# Reviewing a nanobody interface with a DinB family protein

The surface this nanobody covers combines several helices, short stretches of strand and a long loop, with a mix of hydrophobic, polar and charged side chains. It belongs to a DinB family protein from Acidobacteriaceae. All structures and binding effects here are computed, not measured in a laboratory.

Target sequence: MTLAERLLPELEQQLANTRKVLHEVPDGRNDFAPHEKSMPLTRLAGHTAELVGFATLHLTVPSINMGTPEDPRKILRMGLKADLLTEFEGMAARLVETLKATSDAAFDEEYTLLRQGNVVIRTTRYGAYRTLFLDHMIHHRAQLGVYLRLMGEKVPATFGPSADEK

Starting nanobody: EVQLVESGGGLVQPGGSLRLSCAASGFSFSNNELSWVRQAPGKGLEWIGEIITFGTTTYNPSLKSLVTISRDNSKNTLYLQMNSLRAEDTATYYCTATFYLDYDGEREETYWGQGTTVTVSS

The two are predicted to dock like this:
Amino acid sequence: MTLAERLLPELEQQLANTRKVLHEVPDGRNDFAPHEKSMPLTRLAGHTAELVGFATLHLTVPSINMGTPEDPRKILRMGLKADLLTEFEGMAARLVETLKATSDAAFDEEYTLLRQGNVVIRTTRYGAYRTLFLDHMIHHRAQLGVYLRLMGEKVPATFGPSADEK
Amino acid sequence: EVQLVESGGGLVQPGGSLRLSCAASGFSFSNNELSWVRQAPGKGLEWIGEIITFGTTTYNPSLKSLVTISRDNSKNTLYLQMNSLRAEDTATYYCTATFYLDYDGEREETYWGQGTTVTVSS
Repeated sequence: MTLAERLLPELEQQLANTRKVLHEVPDGRNDFAPHEKSMPLTRLAGHTAELVGFATLHLTVPSINMGTPEDPRKILRMGLKADLLTEFEGMAARLVETLKATSDAAFDEEYTLLRQGNVVIRTTRYGAYRTLFLDHMIHHRAQLGVYLRLMGEKVPATFGPSADEK
Repeated sequence: EVQLVESGGGLVQPGGSLRLSCAASGFSFSNNELSWVRQAPGKGLEWIGEIITFGTTTYNPSLKSLVTISRDNSKNTLYLQMNSLRAEDTATYYCTATFYLDYDGEREETYWGQGTTVTVSS
């Protein structure tokens, strides 16, 4: 089995879990934050979703130079949940197709993340996919679950039951 | 080079309408958040509203009924439509673009235009 074939079931499971959590985010609470130093909901929900779009970039470009005009990232905030979910589904479909087309050799290619010309991370495309995307999406999705609880919304089951979903 | 150039300011009578433009260049216009901010003489900055990458707009609640933000991605131009103008709407109006310096979006840099002045007076 290729690496892409081994990764695809995990990707589909985690996209489905992220979809469940995003589906529970309420409209009208975009400025909610648990603390002044925390992301507001509009940004946390947007950031959780945009990582899917970034993953396609990690598999298709050799580098991203953050904070420059050439930065190819599409940075998201949530306006309405329905619009965010529509964008998420488009990015998810594109990522699945991109993953299926990624060879084992392509995963071993060097990937560089820069900030205004300065190297922040030098890794493989696999390293970027795993760490910058998948681990990161799950991390922020967990934060989003805490926001849902604090706002009195349903928290879906992702890695086993929740108080709201058995 | 990032450039934001506002235009369309000038003298307008109370009750009038005005449309401001912001011509943008040097970055991916459709991929960035854009906003309008104003500063009345001797006052602090007042956020008017923003338009995000989906085209959804969010407004300062005190101004929501008076302003409309839109953009034309084919012209790289952001617009501010203002109606029923009053003397207190006299200000310099700026457009802004936000760039993210990190992966988690905790560090940002905001680019500002030079501003365009609107004077509401008889």

At the start, the binder's CDR1 and CDR2 lie along the long target loop, Gly67 to Leu80, while CDR3 extends from that loop to the neighbouring helices and strands. Each round is built on, and compared with, the baseline, meaning the best design so far.

## Round 1: E33D/L34M

The CDR1 pair E33D/L34M is predicted to be helpful and becomes the baseline. Binder Glu33 lies against target Arg77 and forms a salt bridge with it; the shorter Asp33 keeps the bridge without the packing. Neither leucine nor methionine at binder position 34 makes a lasting target contact. The contacts do not reveal which change helps.

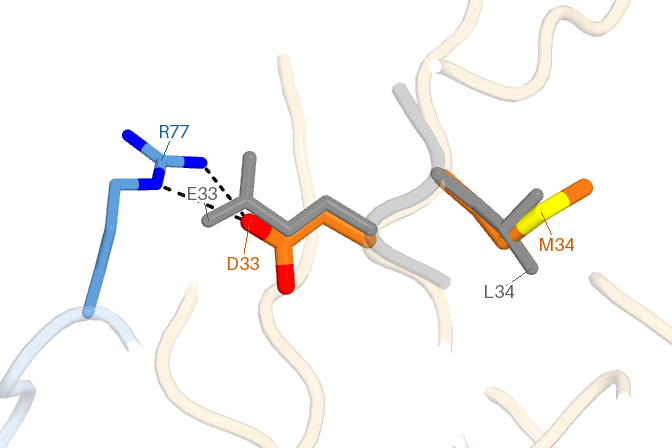
E33D/L34M with target Arg77, showing old side chains in gray, new ones in orange and the target in blue. Each close-up shows one of several predicted models, with close polar atoms joined by dashes; a bond that most other predictions lack is treated as absent in the text.

## Round 2: T56V/Y103N

T56V/Y103N is predicted to diminish binding sharply and is dropped. In the baseline, CDR2 Thr56 rests on target Gly79, while CDR3 Tyr103 fits among target Leu51, Phe54, His58, Leu113, Leu132 and His136, hydrogen bonding to His58. The variant cannot be placed reliably. A small, polar asparagine probably underfills this largely hydrophobic pocket, though the valine may contribute.

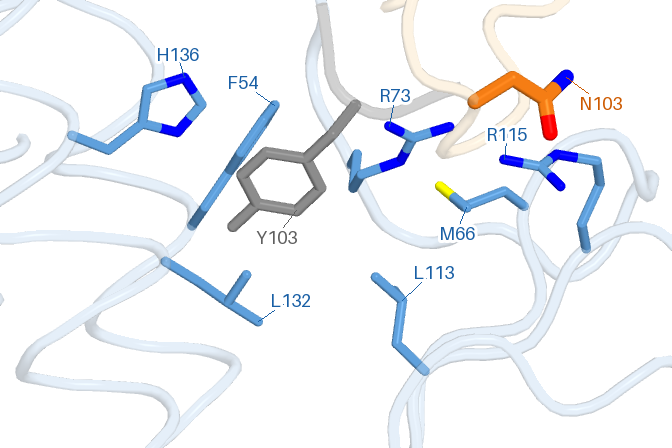
Y103N laid onto the baseline's pose, with target residues including Phe54, Leu113, Leu132 and His136.

## Round 3: E109T

In CDR3, E109T is predicted to be harmless but no improvement, so the baseline stands. Binder Glu109 hydrogen bonds to target Gln116, whereas Thr109 only grazes Gln116 and Gly67. Binder Tyr103 meanwhile gains contacts with target Arg43, His47 and Met66 and loses Leu132. The Gln116 bond seems dispensable, or is compensated.

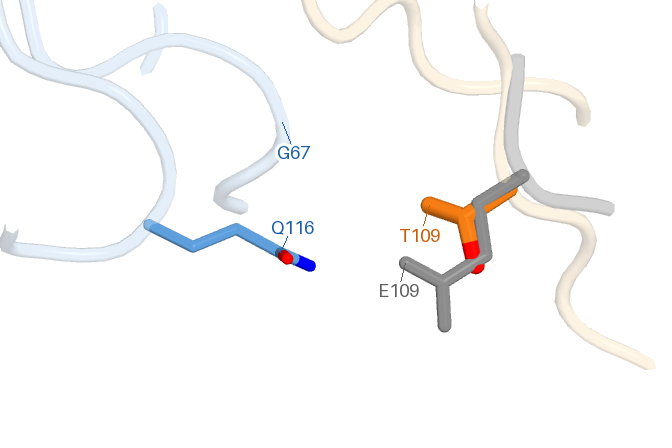
E109T beside target Gly67 and Gln116.

## Round 4: E106R

The CDR3 charge reversal E106R is predicted to be harmful, and the baseline is unchanged. Binder Glu106 hardly reaches target Met39, while Arg106 hydrogen bonds to the backbone of target Lys37. An added bond does not explain the setback.

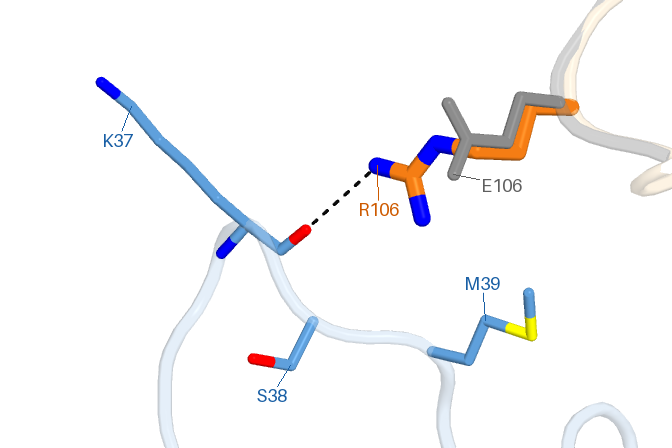
E106R near target Lys37, Ser38 and Met39.

## Round 5: Y100D

Y100D, also in CDR3, is predicted to be very harmful and is discarded. Binder Tyr100 leans on target Ile75 and uses its backbone to hydrogen bond with target Arg73 and the Gly67 backbone. No dependable pose emerges with aspartate. Since aspartate could make the same backbone bonds, the ring probably supplies packing that holds this stretch in place.

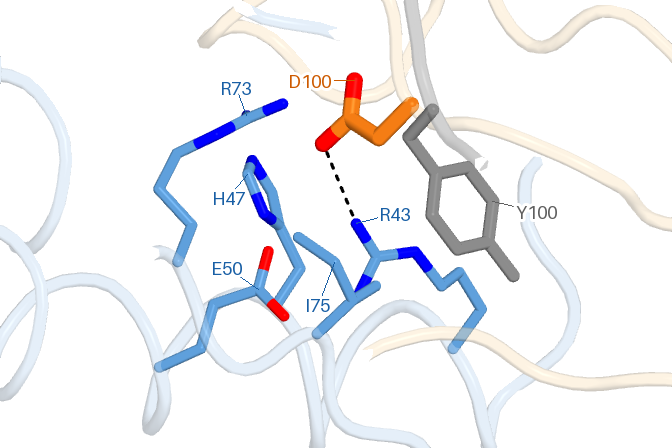
Y100D with target Arg43, His47, Glu50, Arg73 and Ile75.

## Round 6: I52F/D102N

Together, I52F/D102N are predicted to diminish binding greatly, so neither is kept. CDR2 Ile52 sits against target Arg77, and the backbone of CDR3 Asp102 bonds to target Arg73. The variant's placement is too uncertain to read contacts from. Crowding by phenylalanine and loss of the aspartate's charge are both plausible causes.

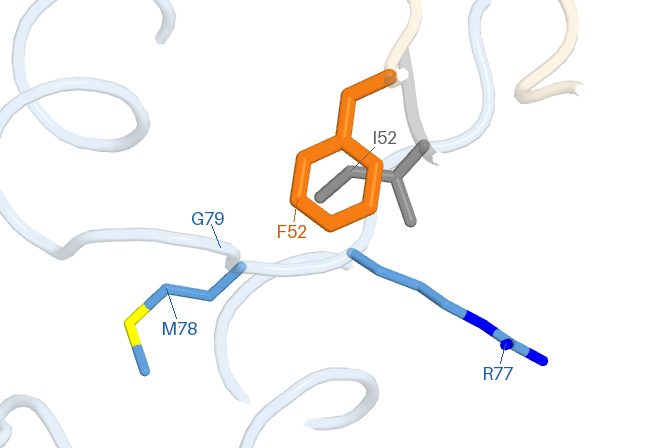
I52F beside target Arg77, Met78 and Gly79.

## Round 7: F54L

F54L in CDR2 is predicted to boost binding substantially and enters the baseline. Binder Leu54 touches the same target residues as the phenylalanine: Leu76, Asp83, Leu84 and Glu87. Binder Asn31 also gains packing against target Arg73. A smaller, branched hydrophobic side chain may simply fit better where the target loop meets a helix.

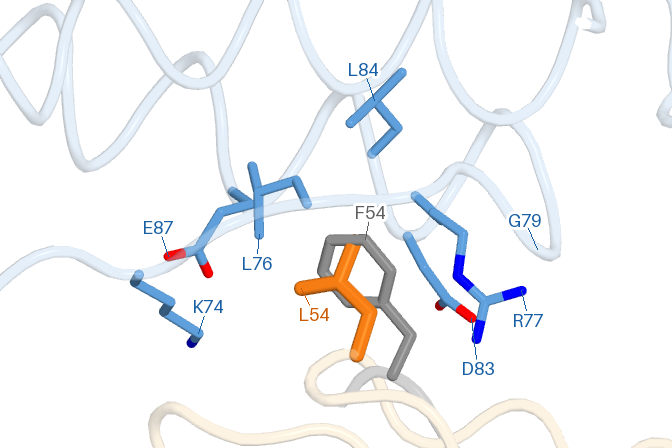
F54L among target residues including Leu76, Asp83, Leu84 and Glu87.

## Round 8: I52R/L101F/Y103I/E109L

The combination I52R/L101F/Y103I/E109L is predicted to be very harmful and is set aside. Binder Arg52 brings a positive charge next to target Arg77. Binder Ile103 retains only target Met66 and Leu113 from the tyrosine's pocket and loses its hydrogen bonds. Binder Phe101 preserves a backbone bond to target Arg115, while Leu109 gives up the bond to target Gln116. Repulsion and an underfilled pocket are likely culprits, though neither is isolated.

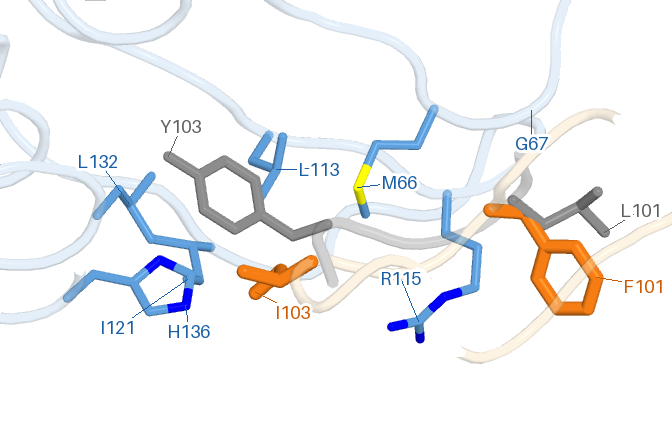
Y103I/L101F with target residues including Met66, Leu113, Arg115 and His136.

## Round 9: S28T/L101F/E106R/T110D

S28T/L101F/E106R/T110D is predicted to be neutral, leaving the baseline as it is. Binder Phe101 contacts target Gly67 and Gln116 and keeps the Arg115 bond, and binder Arg106 settles on target Met39. CDR1 Thr28 only brushes target Pro69, as serine does, and CDR3 position 110 has no stable contact. The binder loses its Glu109 bond to Gln116 and its Phe99 packing on target Thr68, so gains and losses may cancel.

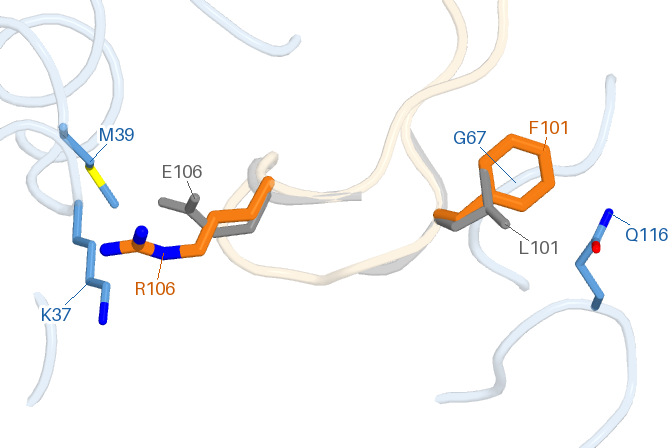
L101F/E106R with target Lys37, Met39, Gly67 and Gln116.

## Round 10: N31Y/E50D

N31Y/E50D is predicted to diminish binding and is not adopted. CDR1 Asn31 hydrogen bonds to the target backbone at Pro72 and Arg73; Tyr31 packs along that stretch and instead forms a backbone bond with target Ile75. Shortening CDR2 Glu50 to aspartate removes its salt bridge with target Arg77. That loss may outweigh new contacts from binder Thr53 and Tyr100, although N31Y could also carry a cost.

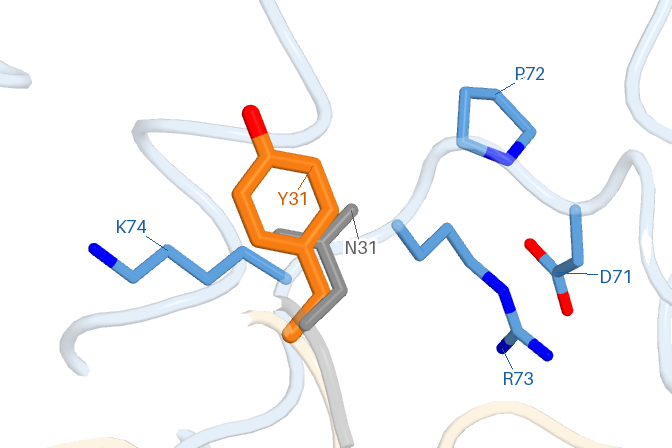
N31Y alongside target Asp71, Pro72, Arg73 and Lys74.

## Round 11: G26Y/D104L

Predicted to be harmful, G26Y/D104L goes no further. CDR3 Asp104 hydrogen bonds to target His47 and His136 and, through its backbone, to Arg43. Leucine only skims this polar patch, which probably favors a hydrogen bond acceptor. CDR1 position 26 stays at the fringe of target Pro69, but binder Val2 and Phe99 lose their packing, so the damage may be shared.

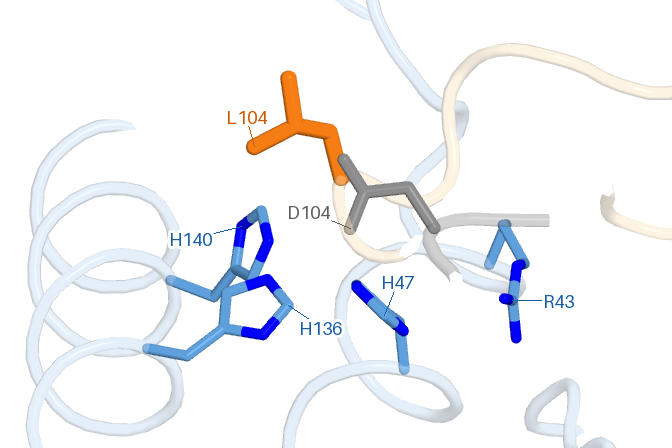
D104L facing target Arg43, His47, His136 and His140.

## Round 12: D33Y/E109P

D33Y/E109P is predicted to diminish binding severely and is rejected. Binder Tyr33 cannot replace the aspartate's salt bridge and scarcely meets target Arg77 or Ile75. Binder Pro109 trades the bond to target Gln116 for packing on Gly67. Binder Tyr103 also loses packing on target His58, and Asp104 its bond to target His47. Lost charge pairing and a distorted CDR3 could both contribute.

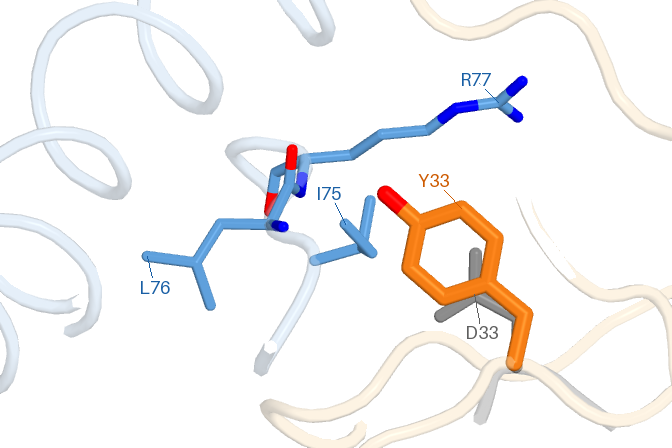
D33Y next to target Ile75, Leu76 and Arg77.

## Round 13: L54Y

The single change L54Y is predicted to be very harmful, so leucine stays. Binder Tyr54 adds hydrogen bonds to the target backbone at Arg77 and Gly79 but loses contact with target Leu84. Both aromatic residues fare much worse than leucine here, suggesting that shape matters more than extra polar bonds.

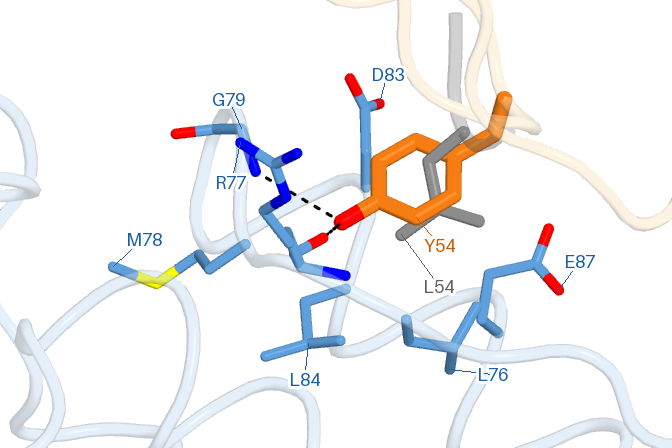
L54Y with target residues including Leu76, Arg77, Gly79 and Leu84.

## Round 14: S28T/E106R/R107S/E108K

S28T/E106R/R107S/E108K is predicted to boost binding, and all four changes join the baseline. In CDR3, Ser107 removes a positive charge close to target Arg115, and Arg106 lies against target Met39. Binder Thr28 remains peripheral, and position 108 makes no persistent contact. Relief of repulsion is a reasonable explanation, especially as E106R alone is predicted to be harmful, but R107S is not tested separately.

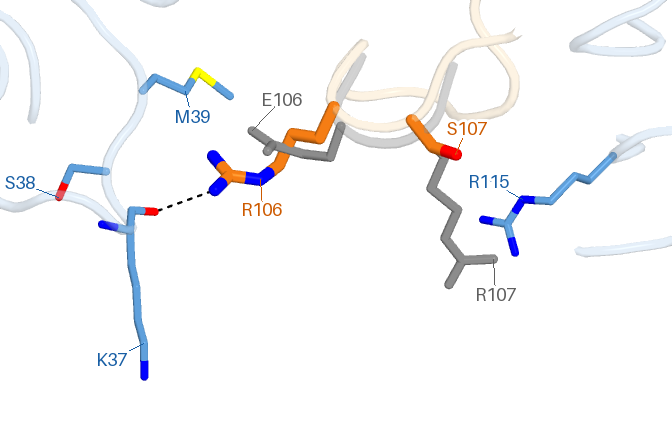
E106R/R107S with target Lys37, Ser38, Met39 and Arg115.

## Round 15: S30Y/D33T

In CDR1, S30Y/D33T is predicted to be harmful and is left out. Binder position 30 only grazes target Lys74 with either side chain. Binder Thr33 forfeits the salt bridge to target Arg77, and Arg106 slips off target Met39. The missing charge is the likelier cause, consistent with round 12.

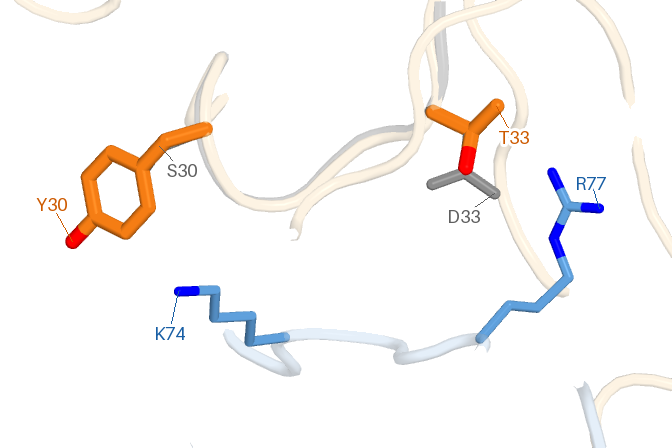
D33T/S30Y near target Lys74 and Arg77.

## Round 16: L101R/D102Q/Y103W/E109N

The CDR3 set L101R/D102Q/Y103W/E109N is predicted to diminish binding and is not retained. Binder Trp103 keeps only target Met66, perhaps because it is too bulky for the pocket, and Gln102 loses the backbone bond to target Arg73. Binder Arg101 preserves the leucine's contacts. New hydrogen bonds from binder Asn109 to target Gly67 and Gln116 apparently do not compensate.

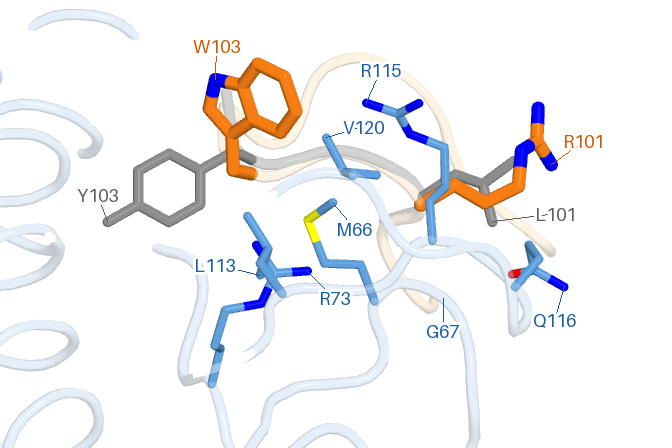
Y103W/L101R with target residues including Met66, Gly67, Arg115 and Gln116.

## Round 17: L101M/D102E/Y103I/G105Q

L101M/D102E/Y103I/G105Q is predicted to be very harmful, and the baseline holds. Binder Ile103 contacts only target His136, and backbone hydrogen bonds from binder positions 101, 102 and 104 disappear. Binder Glu102 gains a salt bridge with target Arg115, and Gln105 meets target Arg43. The vacated pocket and lost backbone bonds probably outweigh these additions.

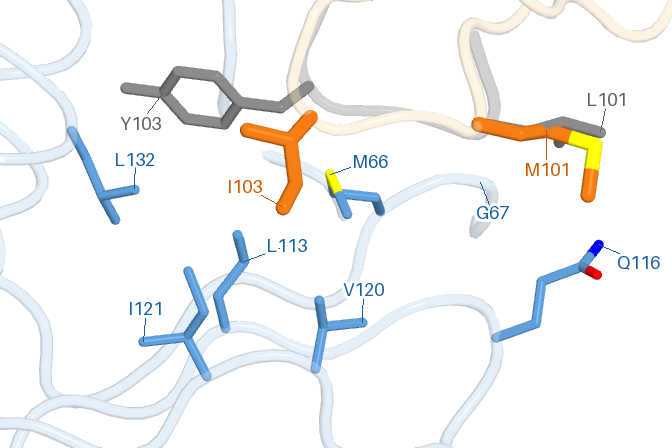
Y103I/L101M with target residues including Met66, Leu113, Gln116 and Leu132.

## The resulting design: S28T/E33D/L34M/F54L/E106R/R107S/E108K

The best design is the round 14 baseline, which also carries the changes from rounds 1 and 7. It is predicted to bind far better than the start, with a confidently modelled interface.

Final nanobody: EVQLVESGGGLVQPGGSLRLSCAASGFTFSNNDMSWVRQAPGKGLEWIGEIITLGTTTYNPSLKSLVTISRDNSKNTLYLQMNSLRAEDTATYYCTATFYLDYDGRSKETYWGQGTTVTVSS

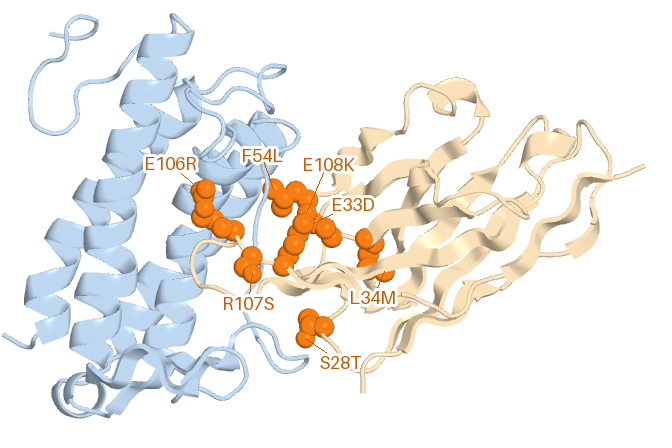
The whole final complex, with the target pale blue, the binder pale orange and side chains that differ from the start as orange spheres.

## What this target wants from a binder

In CDR3, the predictions favor Tyr103 filling the pocket around target Phe54, His58 and Leu132, Tyr100 against target Ile75, and Asp104 facing the target histidines. Every variant replacing binder Tyr103 fares worse, though always alongside other changes. Binder positions 101 and 109 appear more tolerant, and an uncharged residue at 107 may suit the nearby target Arg115.

Around target Arg77, the models favor binder acids of suitable reach, Asp33 and Glu50, with Ile52 packed alongside. The clearest single-change gain is leucine at binder position 54, against target Leu76 and Leu84.

The predictions argue against aromatic residues at binder position 54, positive charge beside target Arg77, and disturbing the backbone bonds of binder residues 100 to 104. An extra modelled hydrogen bond or salt bridge is not, by itself, a sign of improvement.